The site considered here on bacterial shikimate kinase posed a mixed chemical problem. An exposed strand offered backbone hydrogen bonds, aromatic and aliphatic side chains lay beside it, and charges of both signs surrounded them. A binder had to accommodate all three. The structures and binding outcomes that follow were predictions, with no experimental measurements behind them.

Target sequence: MSGTRQFHNIALIGFMGTGKSSVGHIVADQLRFSFLDTDELIESRRGKSISAIFSEEGEPAFREYERDLVLELASRNKTVISTGGGLGANTANVASLKEYSFVVCLWASPEKIWDRVRSQTHRPLLREADPLGKIRQLLAAREPFYKEADVLLNTEVRCLKEVAQQVLHQFQLAKTLYR

Starting minibinder: MEEHEREMLRAIDRYDNPFDLMEALSHDPELRRMMERILGGPSDAVLFRDPDGDLWVILENERGVVPLKVK

The binder approached mainly through its second helix and first strand. It had 71 residues, so all higher numbers belong to the target. Each step modified the best design so far, called the template.

The first step combined Met22→Val, Ser26→Phe and Arg49→Asp. In the helix, Met22 had rested against Trp107, Leu152, Leu153 and Asn154, and Ser26 had hydrogen-bonded to Asn154. In the strand, Arg49 had bonded to the backbones of Lys147 and Asp150. The variant ranked far lower. It could not be placed reliably on the target, leaving the cause unresolved.

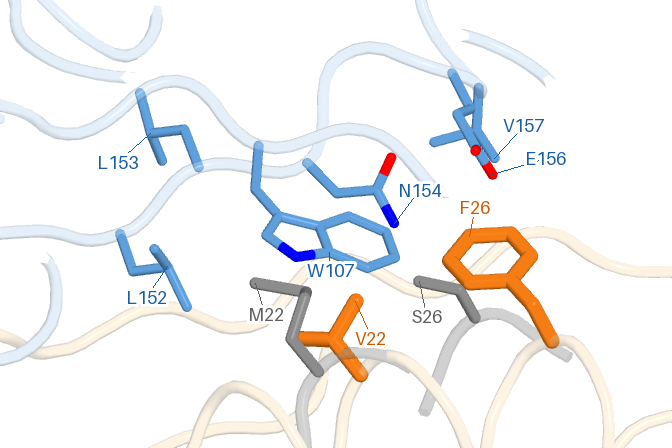
Met22→Val and Ser26→Phe near target Trp107 and Asn154, with old side chains gray, new ones orange and target residues blue. Here and below, any dashes link polar atoms that lie close in one sampled model; some don't hold up in repeat predictions, and the text doesn't count them.

Ser26→Ala, Phe48→Glu and Arg49→Pro altered two of the same positions, along with a strand residue that had touched Val151 and Leu177. The predicted effect was strongly negative, again without a dependable pose. Proline lacks an amide hydrogen and may have disrupted strand pairing, although its role was not isolated.

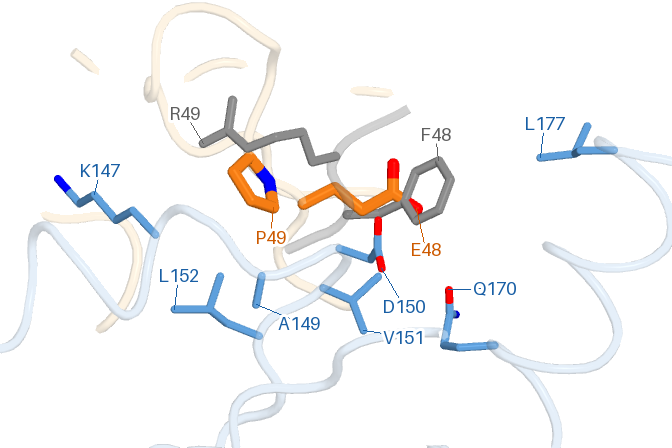
Arg49→Pro and Phe48→Glu near target Asp150, Val151 and Leu177.

Glu60→Gln neutralized a second-strand residue that had hydrogen-bonded to Gln166. This replacement was predicted to strengthen binding and entered the template. Glutamine kept the bond, and Pro18 gained contact with Leu152. An amide can both donate and accept hydrogen bonds, which might suit Gln166, but the contacts gave no clear explanation.

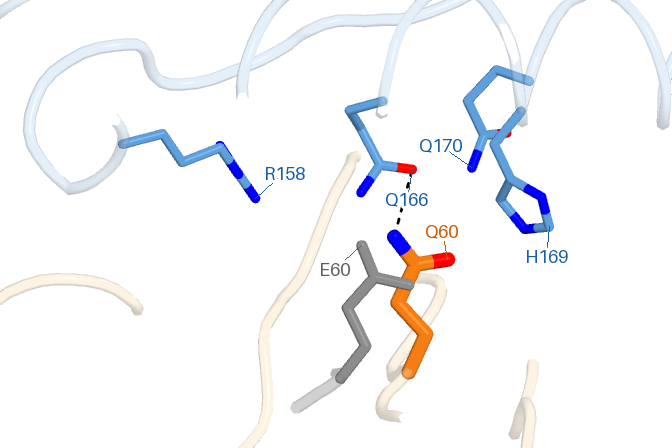
Glu60→Gln near target Gln166 and His169.

Next came Asn17→Lys, Phe19→Asn and Glu23→Leu. Asn17, in a loop, had grazed Glu143. On the second helix, Phe19 had nestled among Cys105, Trp107, Glu143, Tyr146, Lys147 and Leu152, while Glu23 had lain against Trp107 near Glu111. The design ranked far below the template and had no credible placement. Losing the phenyl ring was a plausible, unseparated cause.

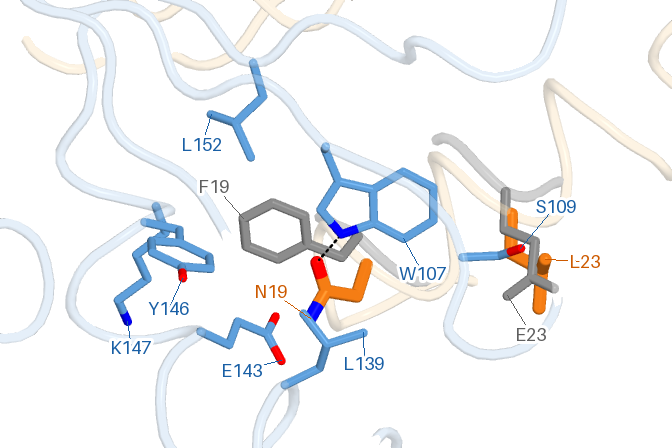
Phe19→Asn and Glu23→Leu near target Trp107 and Tyr146.

Asp50→Arg reversed the charge of a first-strand residue with no consistent target contact. The predicted effect was negative. Arginine only brushed Leu177 and Tyr178. Ser26 gained contact with Trp107 and Phe48 with Val151, but Pro18 left Lys147 and Leu152, suggesting a less favorable seating.

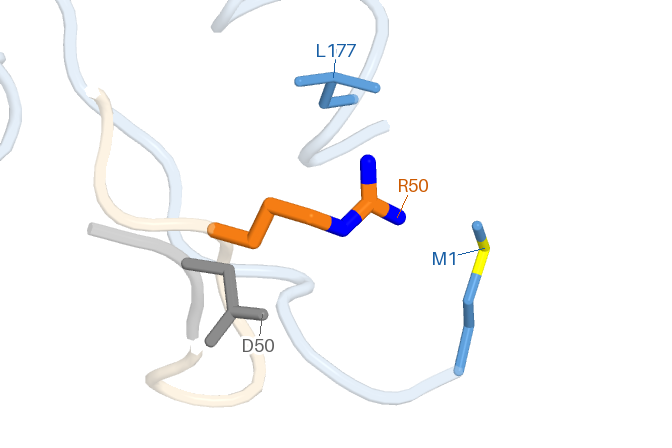
Asp50→Arg near target Met1 and Leu177.

Met22→Leu changed the helix residue lying against Trp107 and the strand from Leu152 to Asn154. It ranked higher and was carried forward. Leucine kept these partners, and Ser26 reached Val157. A less flexible side chain of similar size probably filled the space at a lower conformational cost.

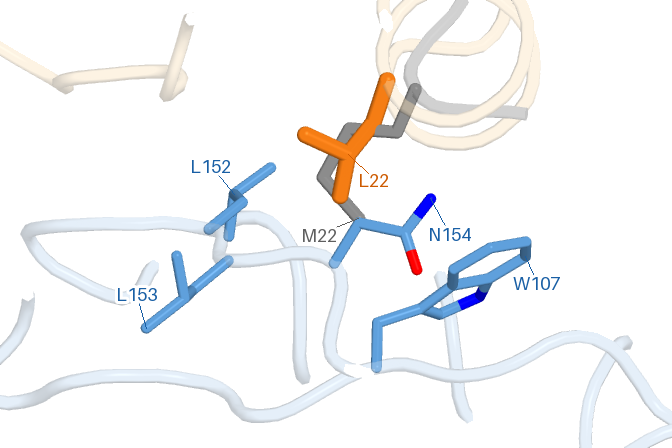
Met22→Leu near target Trp107, Leu152, Leu153 and Asn154.

Phe19→Ile put an aliphatic residue in the pocket around Trp107 and Tyr146. It was predicted to weaken binding greatly. Isoleucine touched only Trp107 and Glu143, and Pro18 lost Leu152, although Glu23 gained a bond to the Ser109 backbone. Hydrophobicity without the ring's reach was apparently insufficient.

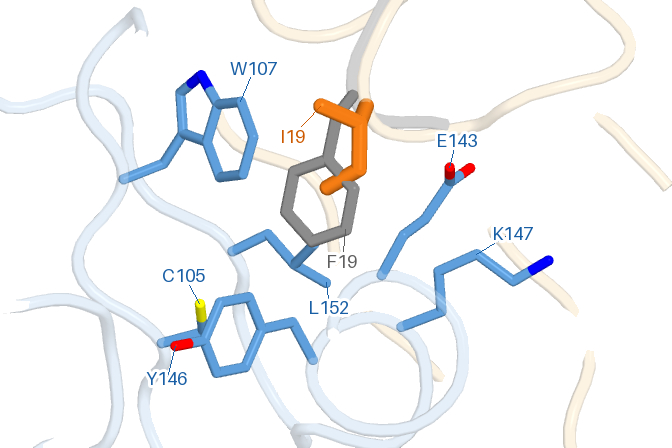
Phe19→Ile near target Trp107, Glu143 and Tyr146.

Asp44→Gln removed the first-strand charge that had formed a salt bridge with Arg158. The ranking was essentially unchanged, and the template kept aspartate. Glutamine lay against Arg158 and hydrogen-bonded to it, which seemed an adequate substitute for the ion pair.

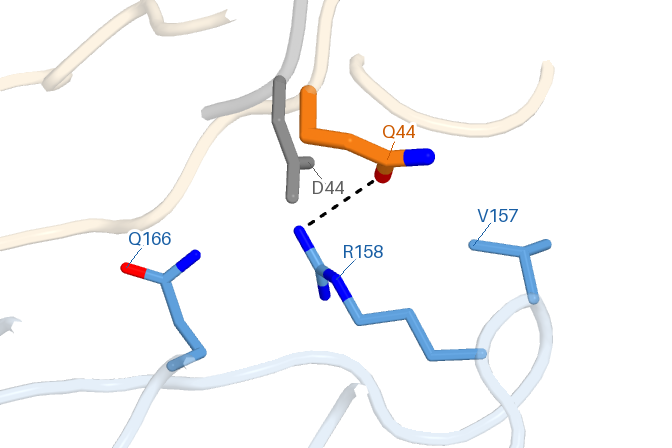
Asp44→Gln near target Arg158.

His4→Asp, Leu47→Phe and Gln60→Glu were made together. His4, in the first helix, had no regular partner; Leu47, in the first strand, had both packed and paired backbones with Leu152; Gln60 had bonded to Gln166. The predicted effect was large and negative. Those contacts survived, but Leu22 lost Leu152 and Leu153, and Pro18 lost Lys147. The bulkier residue 47 may have contributed by displacing the helix.

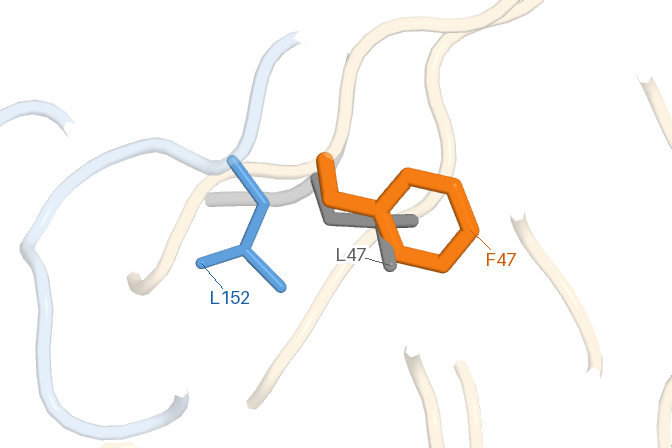
Leu47→Phe beside target Leu152.

Arg49→Glu replaced a residue that had lain along Glu148 and Asp150 and bonded to the backbones of Lys147 and Asp150. This variant ranked far lower. Glutamate preserved the Asp150 pairing and formed a salt bridge with Lys98, but lost the Lys147 bond and sat near Glu148. The missing donor and acidic repulsion probably outweighed the new bridge.

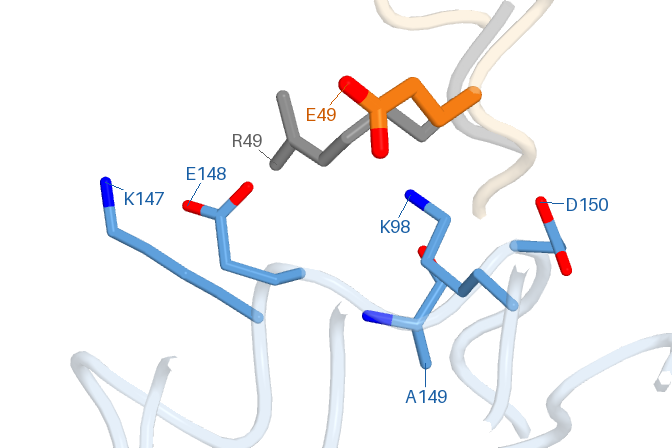
Arg49→Glu near target Lys98, Lys147 and Glu148.

Another step joined Glu23→Phe, His27→Asn and Arg49→Asp. Glu23 had touched Trp107 near Glu156, His27 on the same helix had skimmed Asn154, Glu156 and Val157, and Arg49 had held the Lys147 backbone. Binding was predicted to diminish sharply. Phe23 met Trp107 and Ser109, and Asn27 grazed Glu156. Asp49 lost the Lys147 bond and faced Glu148, as glutamate had, making it a likely contributor.

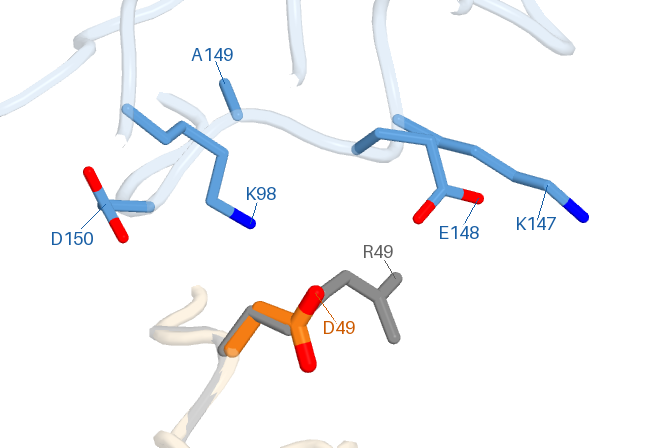
Arg49→Asp near target Lys147, Glu148 and Asp150.

Leu47→Phe was then made alone, at the strand position paired with Leu152. It ranked lower. Phenylalanine retained the pairing and packing, yet Leu22 lost Leu153 and Ser26 lost Val157, while Glu23 and Arg49 approached like charges. The ring appeared to disturb the neighboring helix's fit.

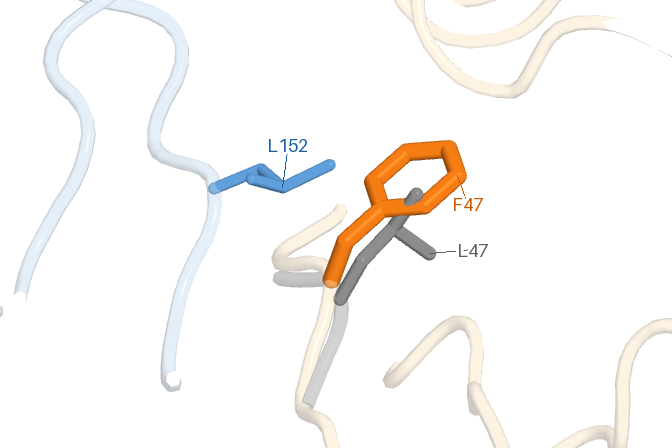
Leu47→Phe against target Leu152.

Ala11→Glu, Leu22→Met and Glu23→Lys changed a first-helix residue without lasting contacts and two residues touching Trp107. Together they were predicted to weaken binding. Glu11 found no partner, and the other two kept their packing, with Lys23 removing a like-charge approach to Glu156. The contacts did not explain the decline, though it agreed with the earlier preference for leucine over methionine.

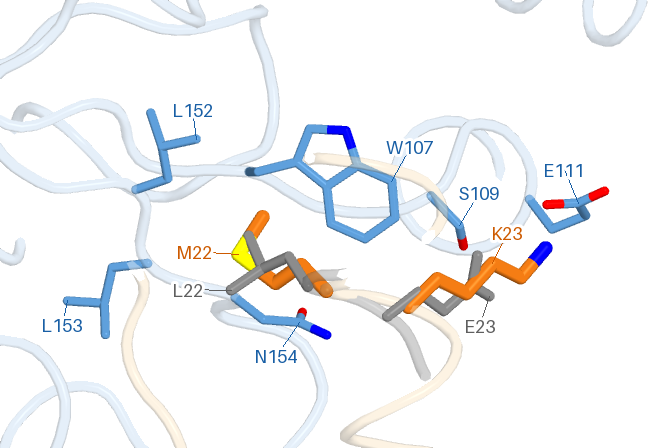
Leu22→Met and Glu23→Lys near target Trp107, Glu111 and Leu152.

Phe19→Trp enlarged the ring held among Trp107, Tyr146 and their neighbors. Its predicted effect was negative. Tryptophan reached all the same residues, but Pro18 lost Leu152. The pocket seemed to tolerate an oversized aromatic better than isoleucine, while fitting phenylalanine best.

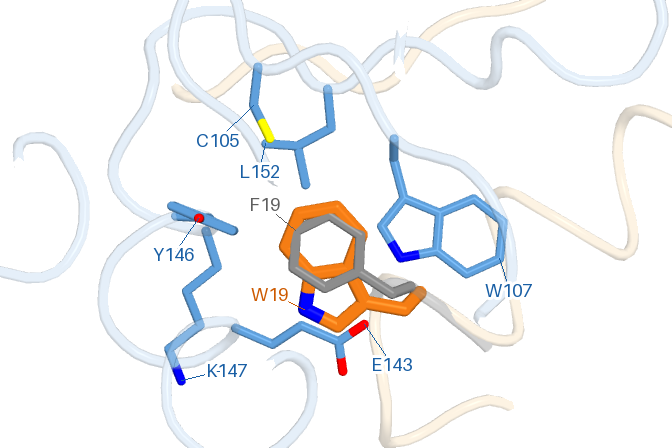
Phe19→Trp near target Cys105, Trp107 and Tyr146.

Leu22→Ile moved the branch point of the side chain facing Trp107 and the target strand. The isomer ranked far lower. Its partners were unchanged, but Pro18 lost Leu152 and Ser26 lost Val157. Branching next to the backbone may have shifted the helix, a liability that valine could have shared in the first step.

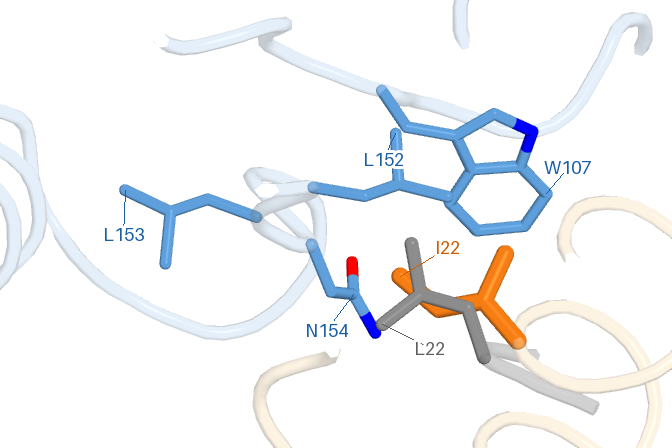
Leu22→Ile near target Trp107, Leu152 and Asn154.

Leu47→Glu, Arg49→Val and Asp50→Ala all fell in the first strand, where Leu47 had engaged Leu152, Arg49 had spanned Lys147, Glu148 and Asp150, and Asp50 had brushed Tyr178. The combination was predicted to diminish binding severely. Backbone pairing persisted, but valine lost arginine's other contacts, Glu47 set a charge against Leu152, and Ala50 had no steady partner. Phe48 also left Leu177. Pairing alone seemed unable to compensate for unsuitable side chains.

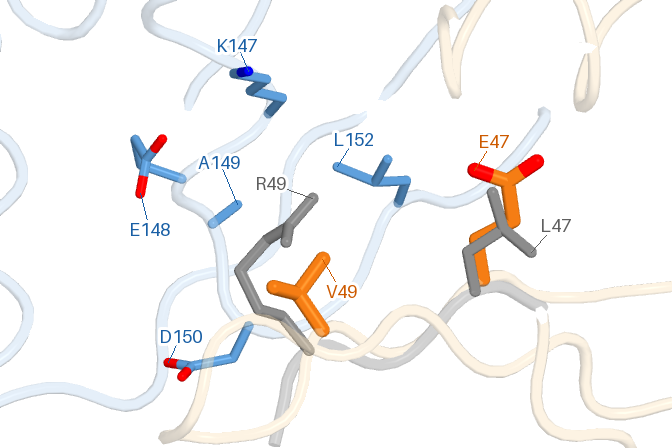
Arg49→Val and Leu47→Glu near target Lys147, Asp150 and Leu152.

Arg49→Glu was also combined with Pro51→Arg and Gln60→Gly. Arg49 had bonded to Lys147 and Asp150, the loop residue Pro51 had leaned on Tyr178, and Gln60 had bonded to Gln166. The design ranked far lower, and its position on the target was uncertain. Glu49 had been costly alone and might have sufficed to explain this.

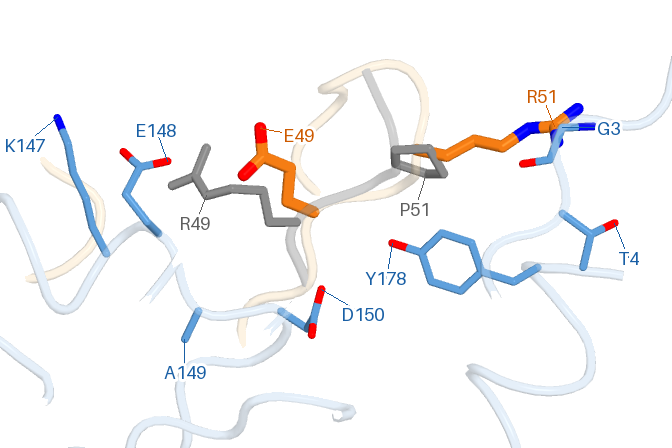
Arg49→Glu and Pro51→Arg near target Glu148, Asp150 and Tyr178.

Leu9→Gln, Ser26→Gly and Gln60→Glu came together. Leu9, in the first helix, had made no sustained contact, Ser26 had bonded to Asn154 and touched Val157, and Gln60 had bonded to Gln166. The set was predicted to boost binding and became the template. Gln9 stayed unengaged, Gly26 only grazed its partners, Glu60 turned to pack and hydrogen-bond with His169, and His27 settled against Glu156. Glycine may have let the helix reseat, and the new partner may explain why glutamate was now acceptable, but no single replacement could be credited.

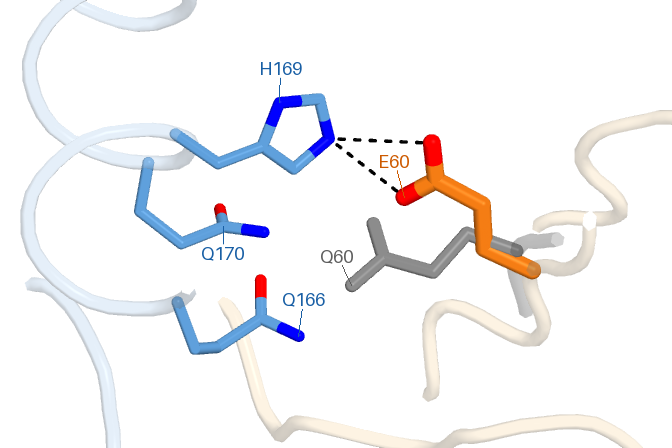
Gln60→Glu near target Gln166, His169 and Gln170.

This design was the best overall and ranked far higher than the start, with a confidently predicted interface. It differed by Leu9→Gln, Met22→Leu and Ser26→Gly, position 60 having returned to glutamate.

Final sequence: MEEHEREMQRAIDRYDNPFDLLEALGHDPELRRMMERILGGPSDAVLFRDPDGDLWVILENERGVVPLKVK

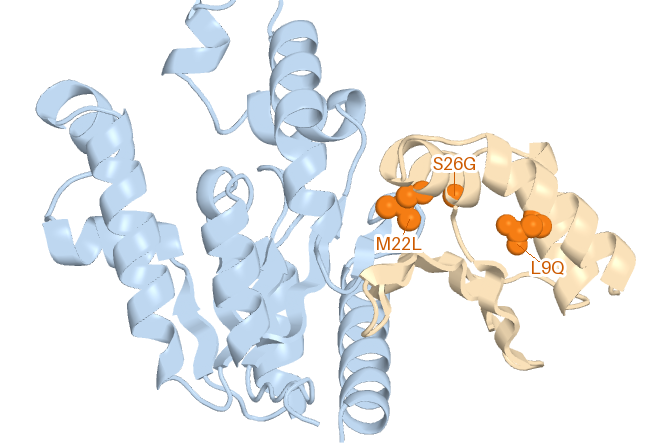
The final complex, with the target pale blue, the binder pale orange and side chains differing from the start as orange spheres.

The predictions favored a binder that combined closely fitted helix packing with strand pairing. On the helix, they preferred phenylalanine at 19 for the pocket around Trp107 and Tyr146, and leucine at 22 against Trp107 and the target strand. On the binder's strand, they favored leucine at 47 opposite Leu152 and arginine at 49, able to reach the Lys147 backbone beside acidic Glu148 and Asp150. Phe48 and Pro51 covered Leu177 and Tyr178, though neither was varied alone.

The polar margin allowed more freedom: aspartate or glutamine served at 44, the preference at 60 appeared to depend on context, and the hydrogen bond from 26 was dispensable in one combination. The replacements to avoid, according to the predictions, were isoleucine at 19 or 22, bulkier aromatic side chains at 19 or 47, an acid at 49 and arginine at 50.